Biochemist: The target is the regulatory protein RecX from Fusobacteriaceae, and the binder is a 67-residue minibinder.

Target sequence: MKRQKMKILNLKRNKLYLEDNEIIDVSPDIIYEMKLSGKEELSIEEYKRVVYLAALSKSYYLLSRRDHTSKELEKKLRMKFREKEIIKIVISVIEEKGYIDDYSYAKSFIEKSKEGRKKIEYDLRLRGINSEIIREAFEEEGNKEVPKIKRLLHKISGKPYDKKINYLLRKGFDYENIKRALNNEDEE

Starting design: GPREVLLELFERLEREAREEGLEPSYFSPLLEVMEAFRAGKLTVEEAAELWLLNLGIVAEAAERARQ

This is the structural model for those sequences.
Amino acid sequence: MKRQKMKILNLKRNKLYLEDNEIIDVSPDIIYEMKLSGKEELSIEEYKRVVYLAALSKSYYLLSRRDHTSKELEKKLRMKFREKEIIKIVISVIEEKGYIDDYSYAKSFIEKSKEGRKKIEYDLRLRGINSEIIREAFEEEGNKEVPKIKRLLHKISGKPYDKKINYLLRKGFDYENIKRALNNEDEE
Amino acid sequence: GPREVLLELFERLEREAREEGLEPSYFSPLLEVMEAFRAGKLTVEEAAELWLLNLGIVAEAAERARQ
């Protein structure tokens, strides 16, 4: 077991300056709870607890601004904190409390998007949502591509038939749904 | 999932305590927390706080054993 201690270089303006050029934003509550005023060093446990508290605080701030996926929050925390295992714990706490829910995120993303399923799946994967969650979110929301295609057709009504198909394919729509929207006379 | 993250960390801390040669009395509180967490009696947040506490207990005991 590692018994290394972390030297505190300075504490000012809610910033804890540690050795190895590490700086942690610490709220007054963290400063009080960890008795940081006048402290010269942190045990490894004390350091991990400061990181845990600071990462939780950062997470609540970020989430107060907008929704995040689990991966997106993890990435932002890794930009600020060096304790990968502590970051995983913080994500687990946030998830269990319901402040992050990749499934709910995916459902909202699907509902709000004007693009086809293939593009939506790609965008959700880029945001770090795994394929199983994406599949489940589409099962519950249903596939409403034909109505979306019909609305886009008003914007491209002047294009040749082949240009319409290519445009809609680039938007991520399924070819069979494109054909249904273009070829039927009664789809509303 | 979130609970599995904590379970893995508890198991690792137990393994580290045994590798340091510590008597079970130094980490029996850790074992009690693990049992309660597996039984669903603790939230992830409660387990995280107790894990941090037991990390400190085990680290202090290991340091004294090496002196």

How does this design sit on the target?

Structural biologist: Every structure and outcome here is a model's prediction, not an experimental result. The binder lays helices 1 and 3 against a mostly helical surface. From helix 1, P2, V5, L6 and L9 cover the target's stretch of E85, K88, I89 and S92, while R3 and R12 form salt bridges with target E96 and E85.

From helix 3, V44 nestles against target S92, V93 and E96, A48 against Y52, W51 against I89, and L52 against K48, R49 and Y52. Binder E45 and E49 pair with target K97 and R49, and binder L55 and A59 reach target K48 and M1.

Biochemist: Take G1→M in the binder. True or false: this mutant and the starting design are predicted to bind about equally?

Structural biologist: False; the mutant is predicted to bind far worse. G1 sits in the loop at the binder's N-terminus with no stable target contact, and with methionine there the complex cannot be placed reliably. The contacts don't explain the drop. The starting design remains the template, meaning the best design so far, on which the next mutant is built.

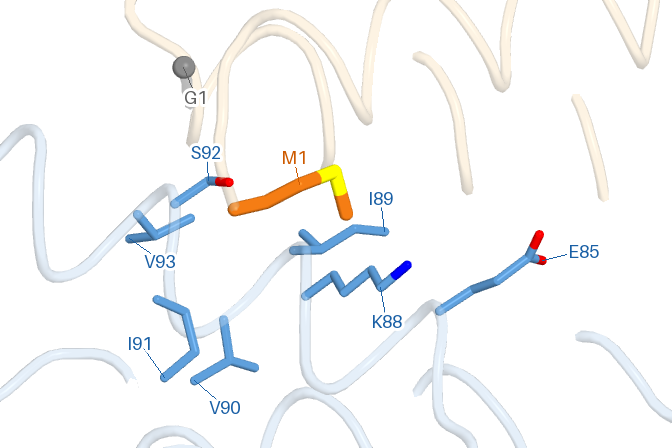
G1→M laid onto the template's pose near target K88, I89 and S92, with the old side chain gray, the new one orange and target residues blue. Each close-up shows one of several predicted models, with close polar atoms joined by dashes; a bond that most other predictions lack is treated as absent in the text.

Biochemist: Does V44→S retain less predicted affinity than the template?

Structural biologist: Yes, far less. In helix 3, the valine fits against target S92, V93 and E96, with a backbone hydrogen bond to E96. The serine mutant has no dependable binding position. Serine is smaller and polar, so it probably cannot supply the nonpolar packing around target V93. Valine stays.

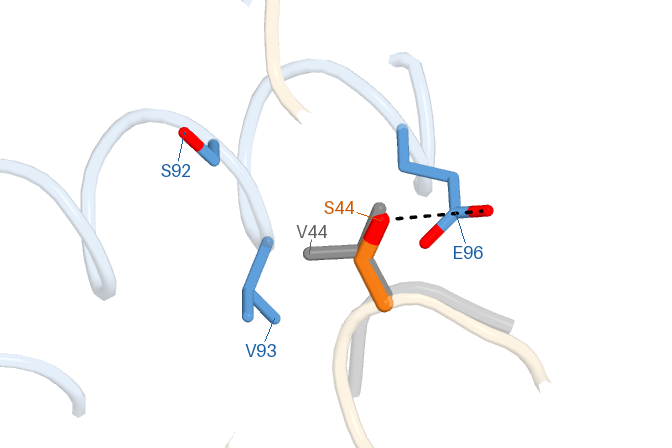
V44→S with target S92, V93 and E96.

Biochemist: Would E63→L be a stronger or a weaker candidate?

Structural biologist: Weaker, by the prediction. E63 lies late in binder helix 3 and makes no lasting contact, and the leucine mutant's placement is uncertain. An exposed helical position may prefer a charged side chain to a greasy one, but no contact accounts for the result. The template is unchanged.

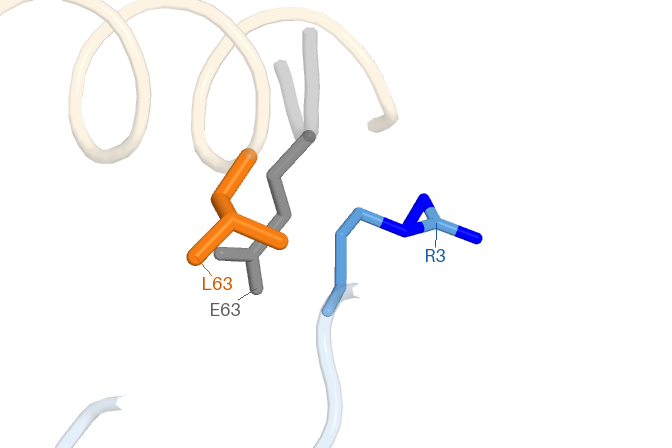
E63→L laid onto the template's pose, with target R3.

Biochemist: Suppose I claim that V5→W and the template bind about equally in the model. True or false?

Structural biologist: False; the mutant is expected to bind worse. V5 in binder helix 1 rests on target K88, whereas the tryptophan mutant settles into no clear arrangement. The indole may be too large for a space that suits valine, so V5 is kept.

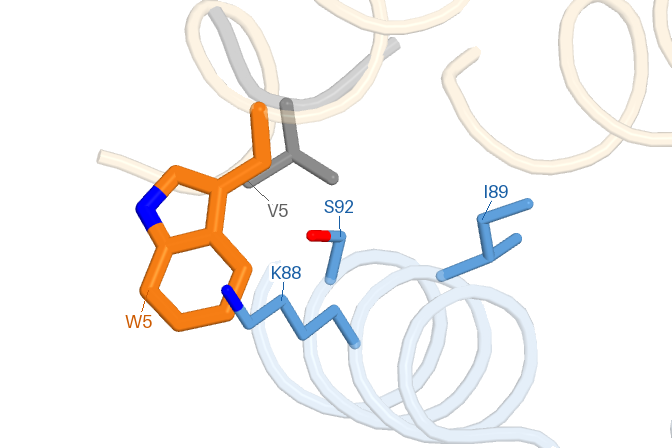
V5→W with target K88, I89 and S92.

Biochemist: Does L53→K hold less computed affinity than the template?

Structural biologist: No, it holds more. L53 in binder helix 3 only grazes target R49, and the lysine has no consistent partner on the target, so no new contact explains the gain. Perhaps a largely exposed position is better served by a polar residue that still favors a helix. K53 joins the template.

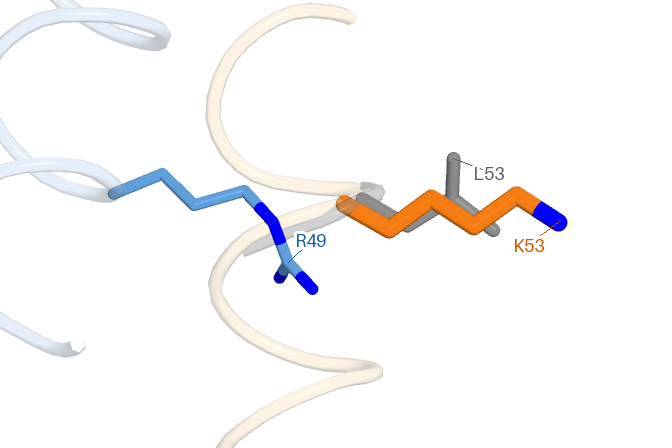
L53→K with target R49.

Biochemist: Would A65→K make a stronger or a weaker candidate?

Structural biologist: Stronger, the model suggests. Position 65 is near the end of binder helix 3, and neither alanine nor lysine engages the target there. Any benefit is presumably indirect, perhaps because a positive charge suits the C-terminal end of a helix. The template now carries L53→K/A65→K.

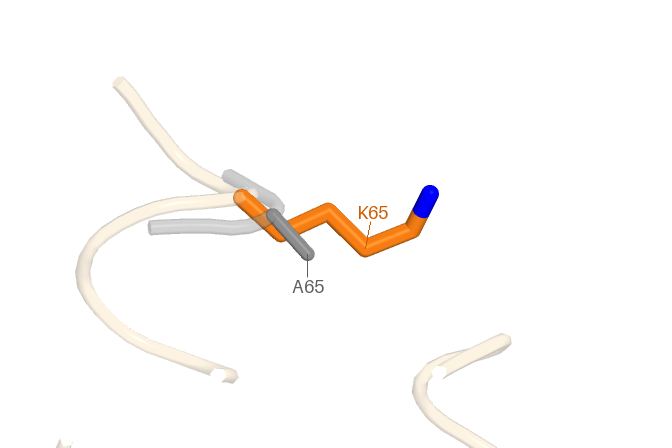
A65→K, with the previous binder laid onto the new pose and no target residue close enough to draw.

Biochemist: True or false: A59→S and the template are expected to bind about equally?

Structural biologist: True, they are predicted to be about equal. In this template, A59 on helix 3 just brushes target Q4 and I44, and serine just brushes target M1. Trading one small side chain for another seems to matter little at this edge of the interface. The template keeps alanine.

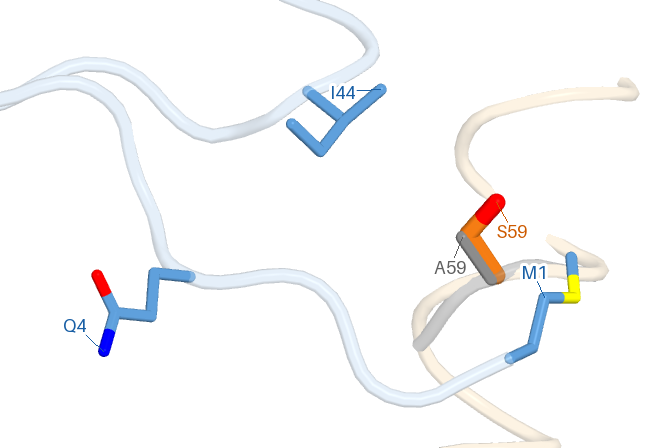
A59→S with target M1, Q4 and I44.

Biochemist: Does L52→G retain less modelled affinity than the template?

Structural biologist: Yes, much less. Binder L52, midway along helix 3, lies against target K48, R49 and Y52, where the long stems of the basic residues and the tyrosine ring offer nonpolar surface. With glycine, no reliable complex emerges. Removing the side chain likely leaves a hole and may loosen the helix too. Leucine is retained.

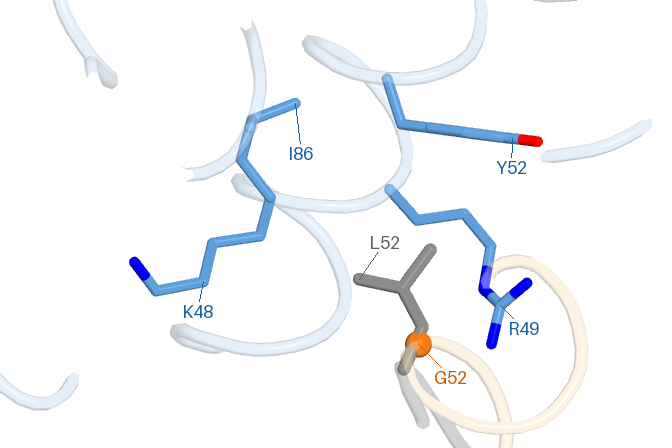
L52→G laid onto the template's pose, with target K48, R49, Y52 and I86.

Biochemist: Is E63→I likely to be a stronger or a weaker candidate?

Structural biologist: Far weaker, according to the prediction. Binder E63 now makes glancing contact with target Q4, and the isoleucine mutant cannot be positioned with confidence. So faint a contact hardly explains the loss. Since leucine also hurt, I infer that this position tolerates aliphatic side chains poorly, and isoleucine's branching near the backbone may also suit the helix less. Glutamate stays.

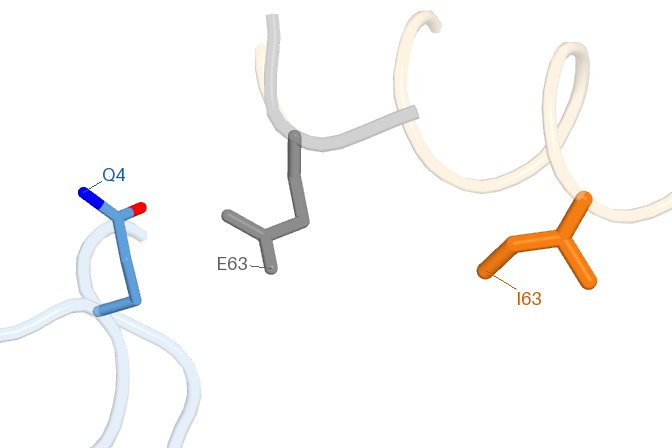
E63→I laid onto the template's pose, with target Q4.

Biochemist: Here is a claim: P2→K matches the template in predicted binding. True or false?

Structural biologist: False; it is predicted to bind worse. P2 starts binder helix 1 and leans on target S92. Lysine makes a backbone hydrogen bond to S92 and lies along target E95 and E96. That looks attractive, but proline's rigidity at the start of a helix may be worth more than those contacts. The template keeps proline.

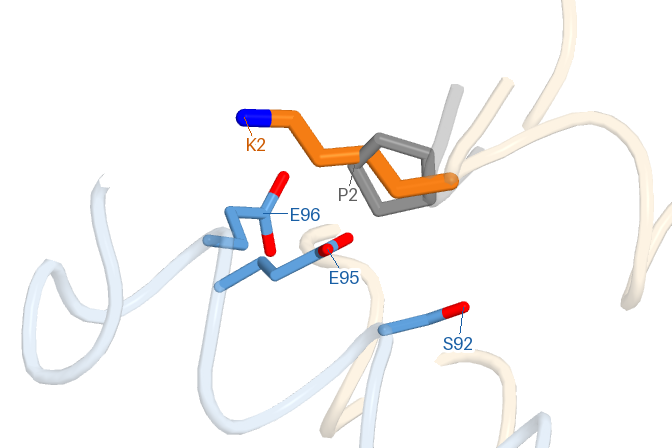
P2→K with target S92, E95 and E96.

Biochemist: Does L52→F keep less predicted affinity than the template?

Structural biologist: Yes, far less. Phenylalanine preserves leucine's contacts with target K48, R49 and Y52 and extends to I86 and I89. Binder P2 also picks up target E96, and binder K53 picks up target R49. However, binder R3 loses its salt bridge to target E96, and binder V5 and W51 come away from target K88 and I89. The larger ring appears to make room for itself at the expense of the surrounding fit, so leucine stays.

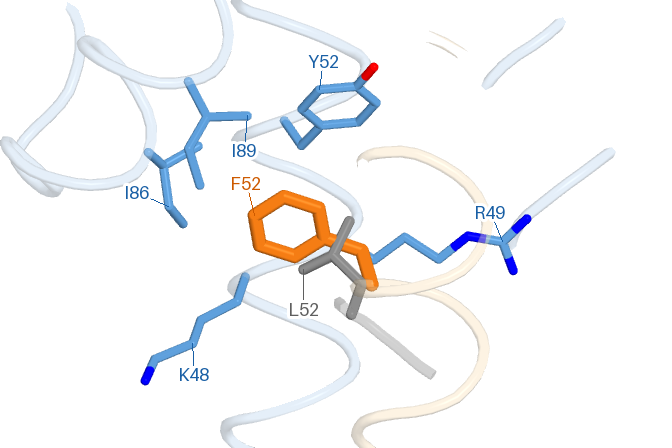
L52→F with target K48, R49, Y52, I86 and I89.

Biochemist: Would E49→F be a stronger or a weaker candidate?

Structural biologist: Much weaker, in the model. In this template, E49 on helix 3 only skims target R49 and Y52, and phenylalanine keeps just a light touch on R49. That small change in contacts says little about so large a drop. Possibly a rigid ring finds nowhere to pack here and is left exposed. The mutation is not carried forward.

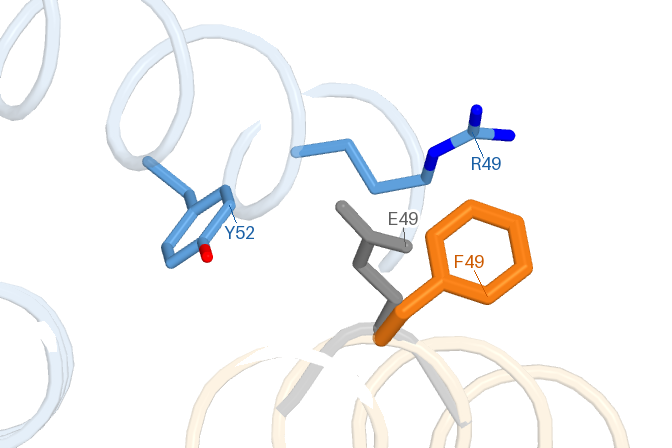
E49→F with target R49 and Y52.

Biochemist: True or false: P2→E and the template have about the same computed affinity?

Structural biologist: False; the mutant's is predicted to be lower. Like proline, glutamate sits against target S92, and it adds a backbone hydrogen bond there and contact with target E96. It also brings a negative charge close to target E95 and E96. Repulsion may contribute, but lysine fares worse than proline too, so losing proline is the likelier common cause. P2 remains.

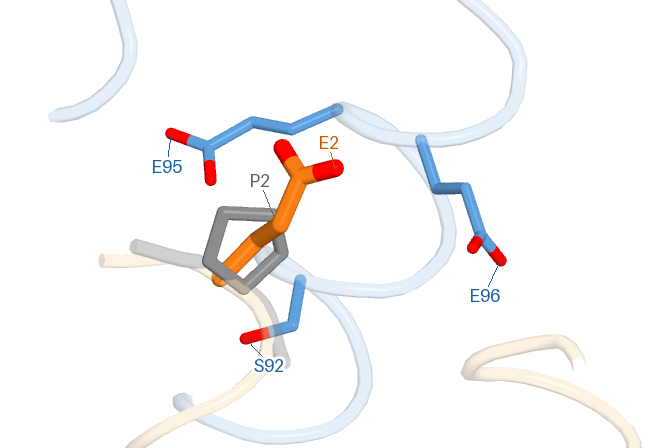
P2→E with target S92, E95 and E96.

Biochemist: Is E49→M expected to retain less affinity than the template?

Structural biologist: No, it is predicted to retain about the same. Methionine settles onto target Y52, which glutamate only skims, and binder E45 gains a hydrogen bond to that tyrosine. In exchange, binder A48 and L52 lose their packing against it, and binder L6 leaves target I89. The gains and losses seem to cancel, which suggests that position 49 can do without its charge if the replacement is flexible. The template keeps glutamate.

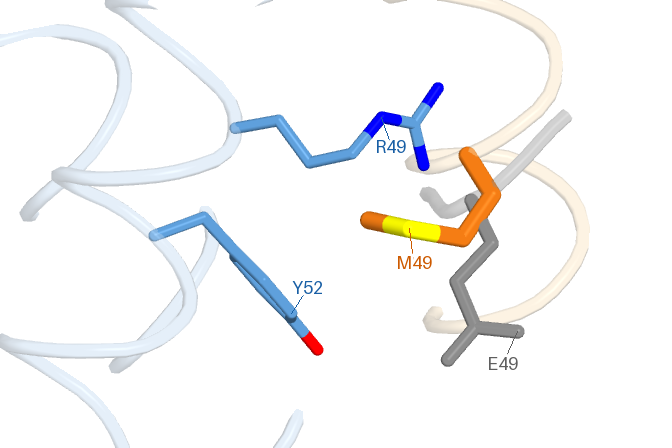
E49→M with target R49 and Y52.

Biochemist: Would L55→V be a stronger or a weaker candidate?

Structural biologist: Stronger, the prediction says. Both side chains rest on target K48 from binder helix 3. With valine, binder W51 gains contact with target E85, although like charges also draw close: binder R12 to target K88, and binder E16 to target E85. The shorter side chain may let the neighboring surfaces sit more snugly, outweighing that repulsion. V55 enters the template.

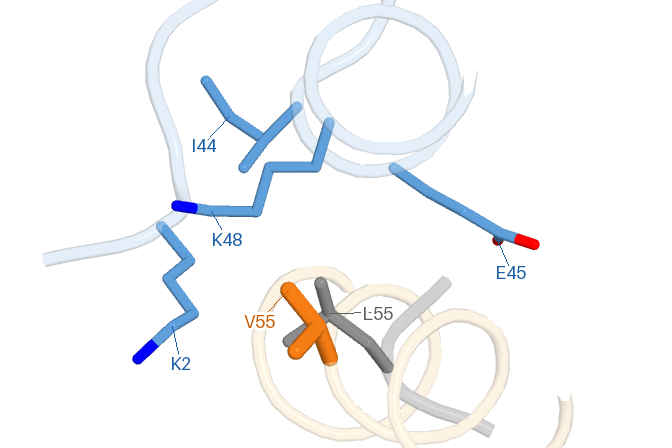
L55→V with target K2, I44, E45 and K48.

Biochemist: Which design ranks best overall?

Structural biologist: The one carrying L53→K/L55→V/A65→K. It is predicted to bind far better than the starting design, and its interface is modelled with confidence.

Final design: GPREVLLELFERLEREAREEGLEPSYFSPLLEVMEAFRAGKLTVEEAAELWLKNVGIVAEAAERKRQ

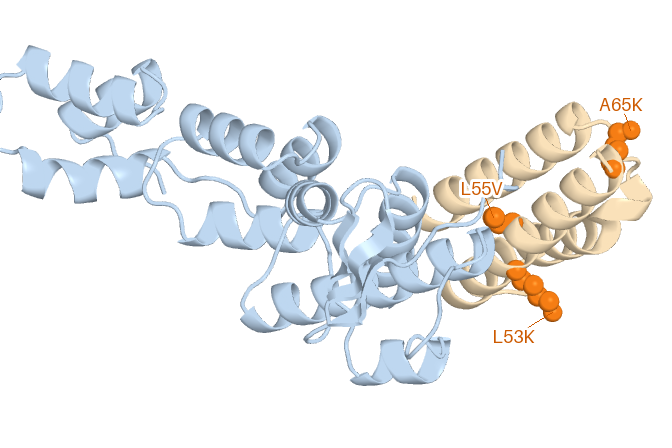
The whole final complex, with the target pale blue, the binder pale orange and the side chains that differ from the start as orange spheres.

Biochemist: So what does this target want from a binder?

Structural biologist: The predictions favor nonpolar side chains of closely matched size at the center. Binder position 44 suits valine against target S92, V93 and E96, and position 52 suits leucine against target K48, R49 and Y52. Valine also serves at binder positions 5 and 55, on target K88 and K48, and proline at position 2.

Binder L6, L9 and W51 gather around target I89, and binder A48 meets target Y52. Salt bridges from binder R3, R12, E45 and E49 to target E96, E85, K97 and R49 ring that core. Of these binder positions only 49 is varied, and methionine does about as well there. Away from the main contacts, the predictions favor charged residues: lysine at binder positions 53 and 65, and glutamate at 63.

In the binder, they disfavor serine at 44, glycine at 52, aromatic bulk at 5, 49 or 52, either charge at 2, leucine or isoleucine at 63, and methionine at 1. They also favor preserving the fit of the whole interface over adding contacts at a single position.